Engineer: The target is the SAV-6107-like HEPN domain-containing protein from Nocardioides: MSTLPPALSSALQALDHALDSPRRSGVALGNWRWVVRQRITQVREGLVGEAAGSDDGWLAARGGAAFRERNALLARLGTLGPQVLETPDVEATRVEAKRLVLDIHRHVQQTHDRTPRGGRLEHDGAE

The starting minibinder is: NEESNGALMLLEEDLRSYQRKLKRAEKAGKKELAYQYSEFVKKTEKAIERVKKRIAREEAEEAAA

This is the structural model for those sequences.
Amino acid sequence: MSTLPPALSSALQALDHALDSPRRSGVALGNWRWVVRQRITQVREGLVGEAAGSDDGWLAARGGAAFRERNALLARLGTLGPQVLETPDVEATRVEAKRLVLDIHRHVQQTHDRTPRGGRLEHDGAE
Amino acid sequence: NEESNGALMLLEEDLRSYQRKLKRAEKAGKKELAYQYSEFVKKTEKAIERVKKRIAREEAEEAAA
């Protein structure tokens, strides 16, 4: 029972779990690369979807902090996706991905708290 | 090398997916989304280059043996 958006929360948990799976060599490593790449894609789409309801200039108008943080996280995901598939430095990549999971979780938690600031209905808040 | 070829195949699938999403974002006028997908395209292209160079090196080493 998470306070995060359900799709993104599920994707983050799945990515974190996949990062801990067996990855020693051979088939296990190949499977690990594939599963982790799938989970990174799911997290990326969830994070993009978090902002999809407001795709005009509102992010820039908000002063940019949450927008810049989201874009920095998306940049890290974009680097890790290909990296997971081809890196010889598997454990370094896994550690980097674990950190990213934590940073995304923190971002979404903070953004969730701030997005409903003021308690107003959203612009598309028809009943 | 099967591992390198497998990685290349998956990276090329990702590249095509990002390119389609970039085109859609551009047609929709979604500038921020288009920027994000253009960055994903660039990073994926760089990874493809690295893997292609690795495959070429592996083939040259095999031919030299």

Analyst: Every structure and outcome here comes from prediction, with nothing measured.

Engineer: What does L10K/K43Q do?

Analyst: By the model, this mutant is less likely to bind. Binder Lys10 still lies against target Trp34 and Leu85, putting a charge where leucine suited the nonpolar surface. Gln43 trades hydrogen-bonding to the target's Ala75 backbone for Arg44 and leaves Thr79. Either substitution could be responsible.

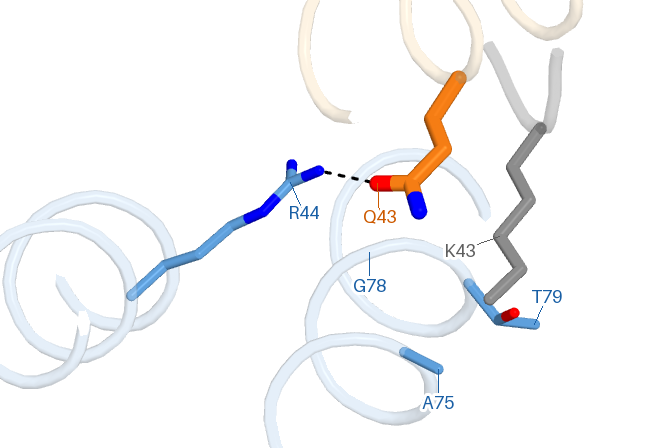
K43Q beside target Arg44, Ala75, Gly78 and Thr79, with the old side chain gray, the new orange and the target blue. In every panel, a dashed line is a polar contact in that particular model; the description keeps to bonds found in a majority of the models.

Engineer: And Q36A/F40Y?

Analyst: Predicted binding becomes far less likely, with no reliable placement. In the template, the best design so far, helix 2 rests Gln36 on target Leu74 and Phe40 on target Arg44 and Gly78. Trimming one may cost packing, while the other's added hydroxyl may not fit.

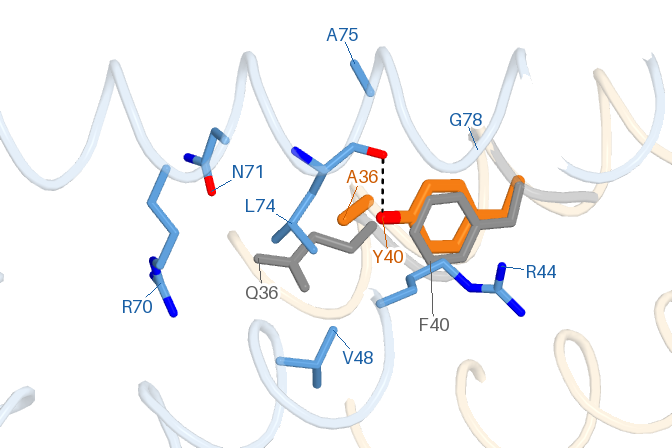
Q36A/F40Y near target Arg44, Leu74 and Gly78.

Engineer: How does A7I/R54Y fare?

Analyst: It is far less likely to bind, and the model cannot settle on an arrangement. Binder Ala7 only grazes target Leu85 and Glu86, whereas Arg54 grips Glu86 through a salt bridge and a backbone hydrogen bond. Tyrosine cannot supply that charge, though isoleucine's bulk may also matter.

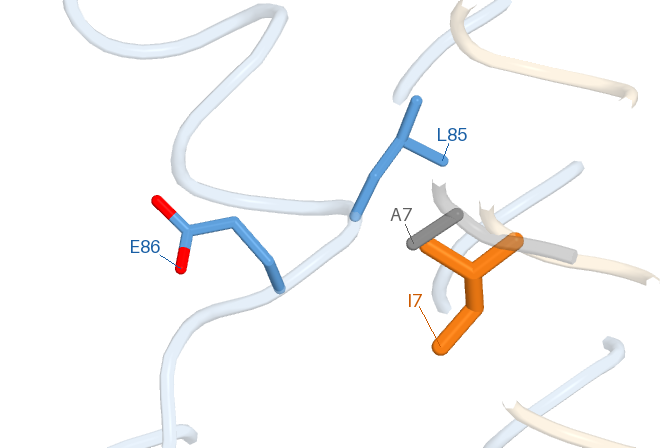
A7I beside target Leu85 and Glu86.

Engineer: What about K43S?

Analyst: The model rates it less likely to bind. Binder Lys43 lies across target Gly78 and Thr79 and hydrogen-bonds to the Ala75 backbone. Serine just brushes Arg44 and Gly78, so it is probably too short.

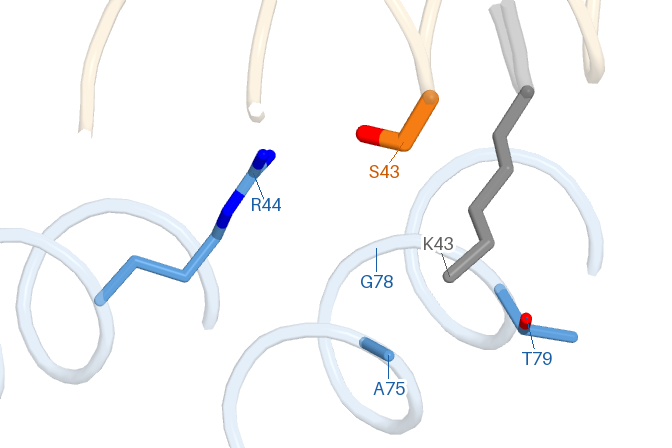
K43S near target Arg44, Ala75, Gly78 and Thr79.

Engineer: What happens with D14R/E32K?

Analyst: Binding is far less likely in the prediction, which finds no dependable complex. Asp14, on binder helix 1, pairs with target Arg37, so arginine could turn attraction into repulsion. Binder Glu32, against target Phe67, reverses charge too, so the blame cannot be divided.

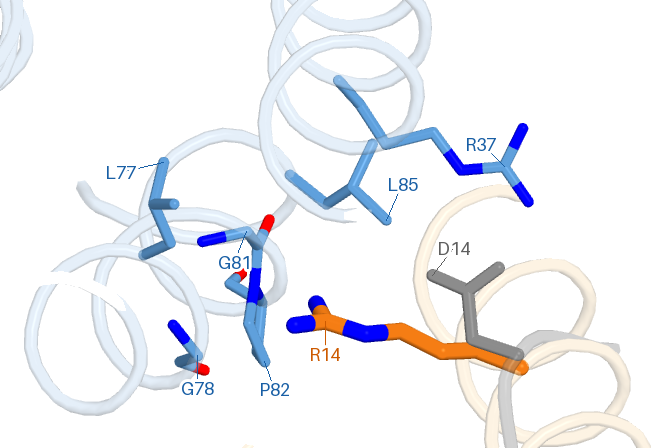
D14R overlaid on the template's pose, near target Arg37, Pro82 and Leu85.

Engineer: And E32R alone?

Analyst: That mutant is modelled as less likely to bind. Binder residue 32 keeps touching target Phe67, so the contacts offer no explanation, though the positive charge may be unwelcome.

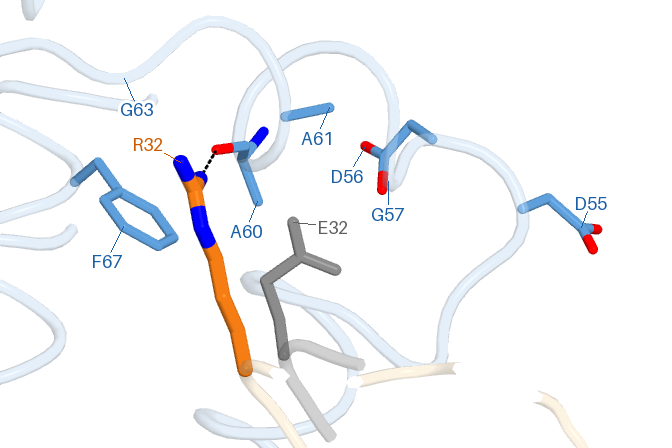
E32R near target Asp55, Asp56 and Phe67.

Engineer: What does K43H give?

Analyst: A lower predicted chance of binding. Binder His43 still covers target Gly78 and Thr79 but loses the Ala75 hydrogen bond, and binder Tyr37 loses its bond to target Glu45. A ring may be a poor replacement for lysine's flexible reach.

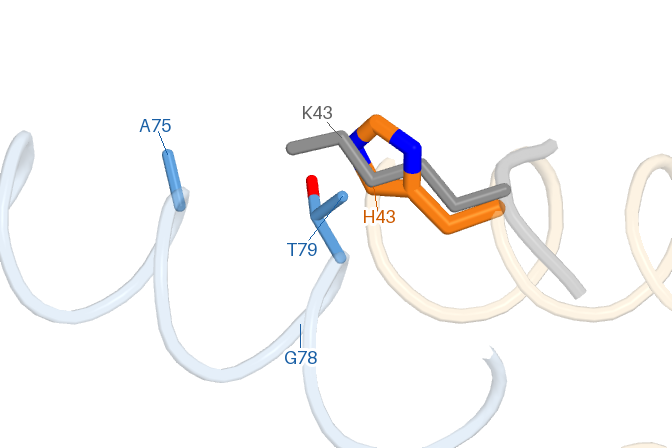
K43H beside target Ala75, Gly78 and Thr79.

Engineer: How about Y37V/R54N?

Analyst: The model finds it far less likely to bind and cannot position it with confidence. Valine lacks the hydroxyl that binder Tyr37 offers target Glu45, and asparagine lacks the charge Arg54 offers target Glu86. Either loss could matter.

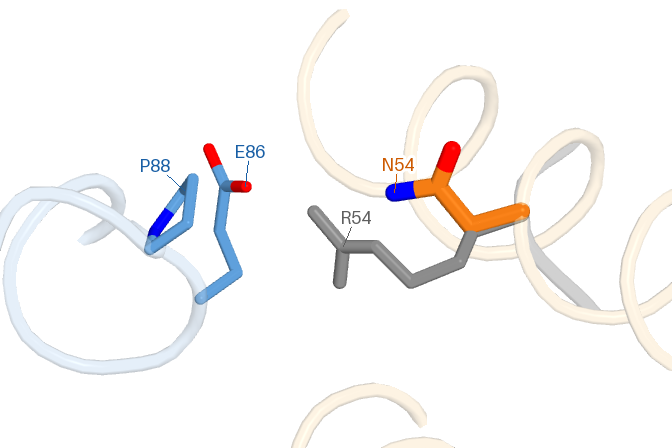
R54N overlaid on the template's pose, near target Glu86 and Pro88.

Engineer: And L10A/F40D?

Analyst: This pair makes predicted binding less likely. Binder Ala10 still touches target Trp34 and Leu85, with less surface. Asp40 forms a salt bridge with target Arg44 but gives up phenylalanine's packing, and the binder's Gln36 and Tyr37 lose contacts. The bridge apparently cannot repay those losses.

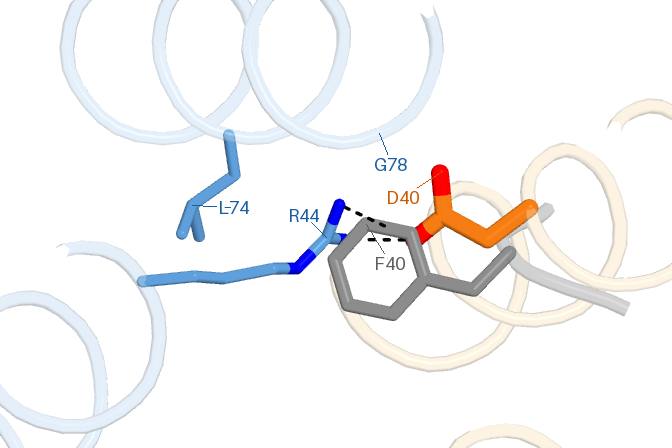
F40D near target Arg44, Leu74 and Gly78.

Engineer: What comes of E32L?

Analyst: It is less likely to bind, by the model. Leucine meets target Phe67 as glutamate does. Since arginine also loses here, the binder's negative charge may count for more than nonpolar contact.

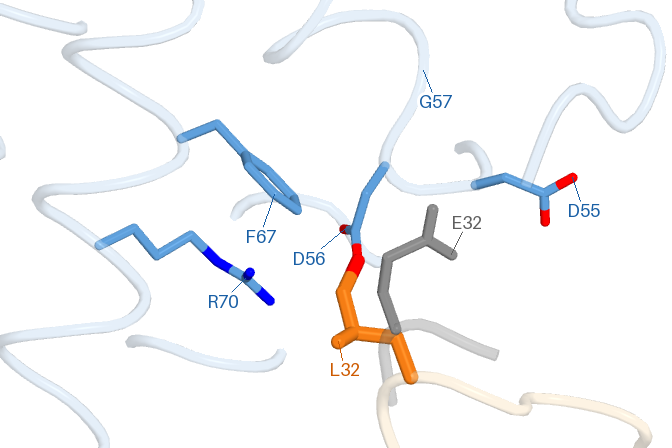
E32L near target Asp55, Phe67 and Arg70.

Engineer: What about E32D?

Analyst: The model rates it more likely to bind, and it becomes the template. Binder Asp32 keeps target Phe67 and adds a salt bridge with target Arg70, while binder Ala47 settles onto target Pro82. The shorter acid seems to place its charge better.

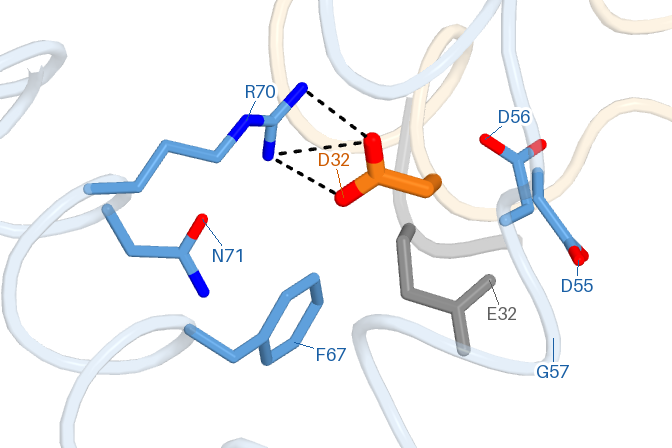
E32D near target Phe67, Arg70 and Asn71.

Engineer: What does K43S do on this template?

Analyst: It makes modelled binding far less likely. Here binder Lys43 rests on target Gly78 without the Ala75 hydrogen bond, and serine hardly reaches Gly78. That suggests the long side chain matters in itself.

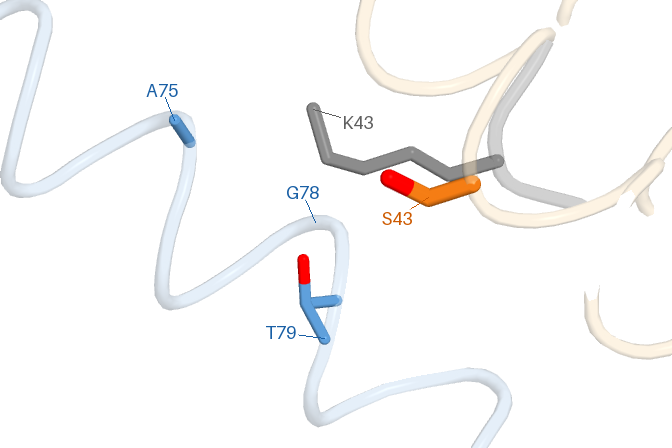
K43S near target Ala75, Gly78 and Thr79.

Engineer: And V51I?

Analyst: Far less likely to bind, says the model, with no trustworthy placement. Binder Val51 sits against target Glu86. One extra carbon might crowd that spot, but the contacts do not establish why the effect is so large.

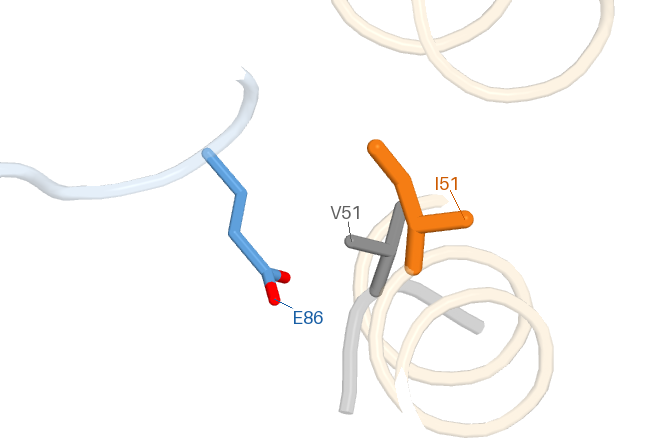
V51I beside target Glu86.

Engineer: How does Q36W fare?

Analyst: This mutant is predicted more likely to bind and takes over as template. Binder Gln36 hydrogen-bonds to target Asn71 and touches Leu74. Tryptophan gives up the bond but spreads across target Val48, Asn71, Leu74 and Ala75, a largely nonpolar patch that plausibly suits its ring. Binder Lys43 also gains a hydrogen bond to target Thr79.

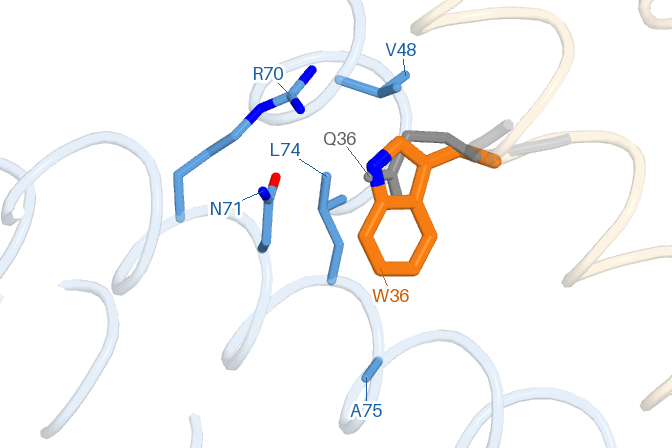
Q36W among target Val48, Asn71, Leu74 and Ala75.

Engineer: What about K43I/A47E?

Analyst: The computed chance of binding is far lower, and the binder shifts. Its Ile43 meets target Gly78 and Pro82 but loses Thr79. Glu47, replacing a lightly touching alanine, bridges to target Arg37 and contacts Pro82 and Leu85. Meanwhile binder Glu3 loses target Arg33, and Leu10 and Leu11 lose some packing, so the new contacts seem to come at helix 1's expense.

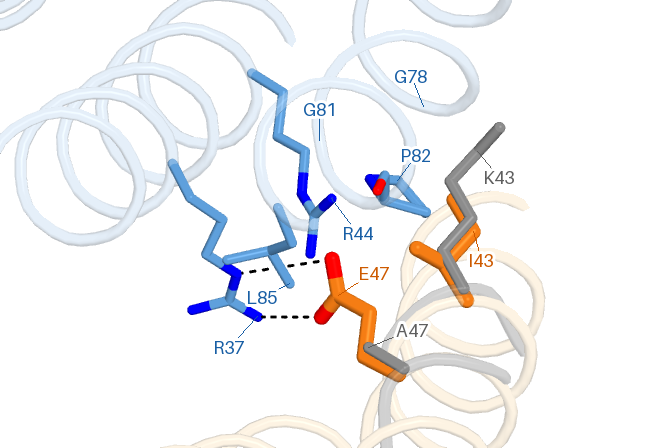
K43I/A47E near target Arg37, Gly78, Pro82 and Leu85, with the old binder overlaid on the new pose.

Engineer: And Y18L/W36Q?

Analyst: Binding is more likely by the model, so this is the new template. Binder Tyr18 leans on and hydrogen-bonds to target Arg44, which leucine scarcely touches. Restored Gln36 bonds to target Asn71 and contacts Val48 and Leu74. Only Y18L separates this mutant from the earlier E32D template, which it also outranks, so leucine helps in that setting. Perhaps it lets the binder seat better, since binder Asp14 and Asp32 gain packing on target Arg37 and Trp58, respectively.

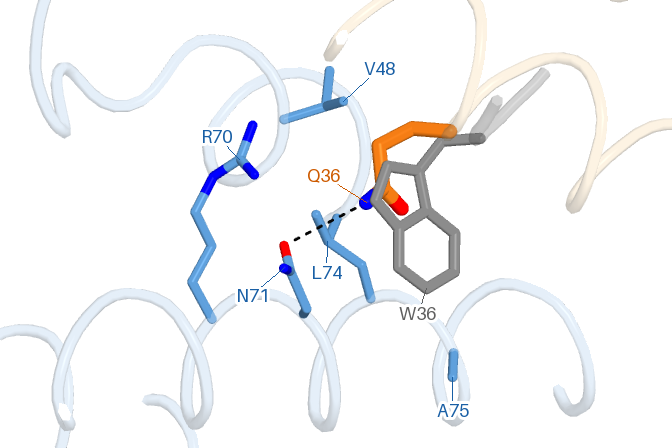
W36Q among target Val48, Asn71, Leu74 and Ala75.

Engineer: What does D14Y/D32N do?

Analyst: The prediction makes it far less likely to bind. Binder Tyr14 stays against target Arg37 and hydrogen-bonds to Arg44, but the salt bridge is gone. Asn32 holds no stable contact where aspartate engages target Trp58, Phe67 and Arg70. Both acids vanish together, so their shares are unknown.

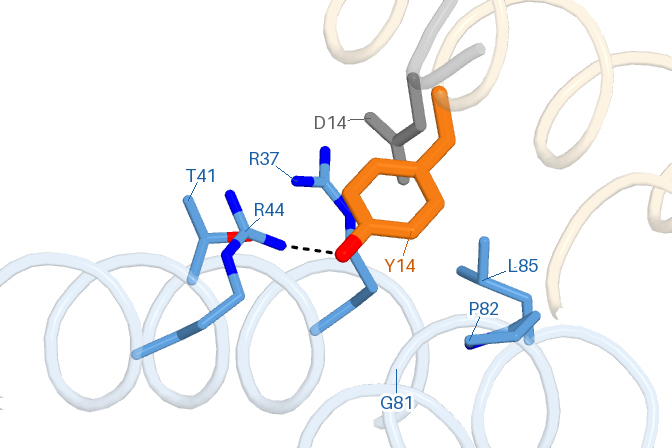
D14Y near target Arg37, Thr41 and Arg44.

Engineer: Which design is best overall?

Analyst: The one carrying Y18L/E32D, which the model rates far more likely to bind than the start, with a confident interface: NEESNGALMLLEEDLRSLQRKLKRAEKAGKKDLAYQYSEFVKKTEKAIERVKKRIAREEAEEAAA

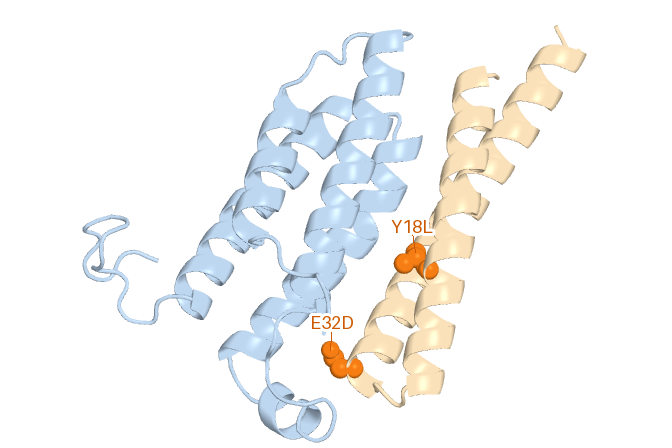
The final complex, target pale blue and binder pale orange, with the Y18L/E32D side chains as orange spheres.

Engineer: What does this target want from a binder?

Analyst: The predictions favor complementary charges around a snug core. The best design sets binder Glu3, Asp14 and Asp32 against target Arg33, Arg37 and Arg70, and binder Lys21, Arg50 and Arg54 against target Glu45 and Glu86, with Tyr37 also bonding to Glu45. Binder Leu10 and Leu11 cover target Trp34, Pro82 and Leu85, while Phe40 lies on target Arg44, Leu74 and Gly78.

Single substitutions give the firmest guidance on the binder: a short acid at 32, a long lysine at 43 and valine rather than isoleucine at 51. Tryptophan helps at 36 alongside Tyr18, and leucine helps at 18 alongside Gln36, but Leu18 with Trp36 is untested. Evidence from paired substitutions is less specific, but the predictions favor keeping Ala7 and Ala47 small, and avoiding changes that remove the charges at 14 and 54 or trade core packing for a new salt bridge.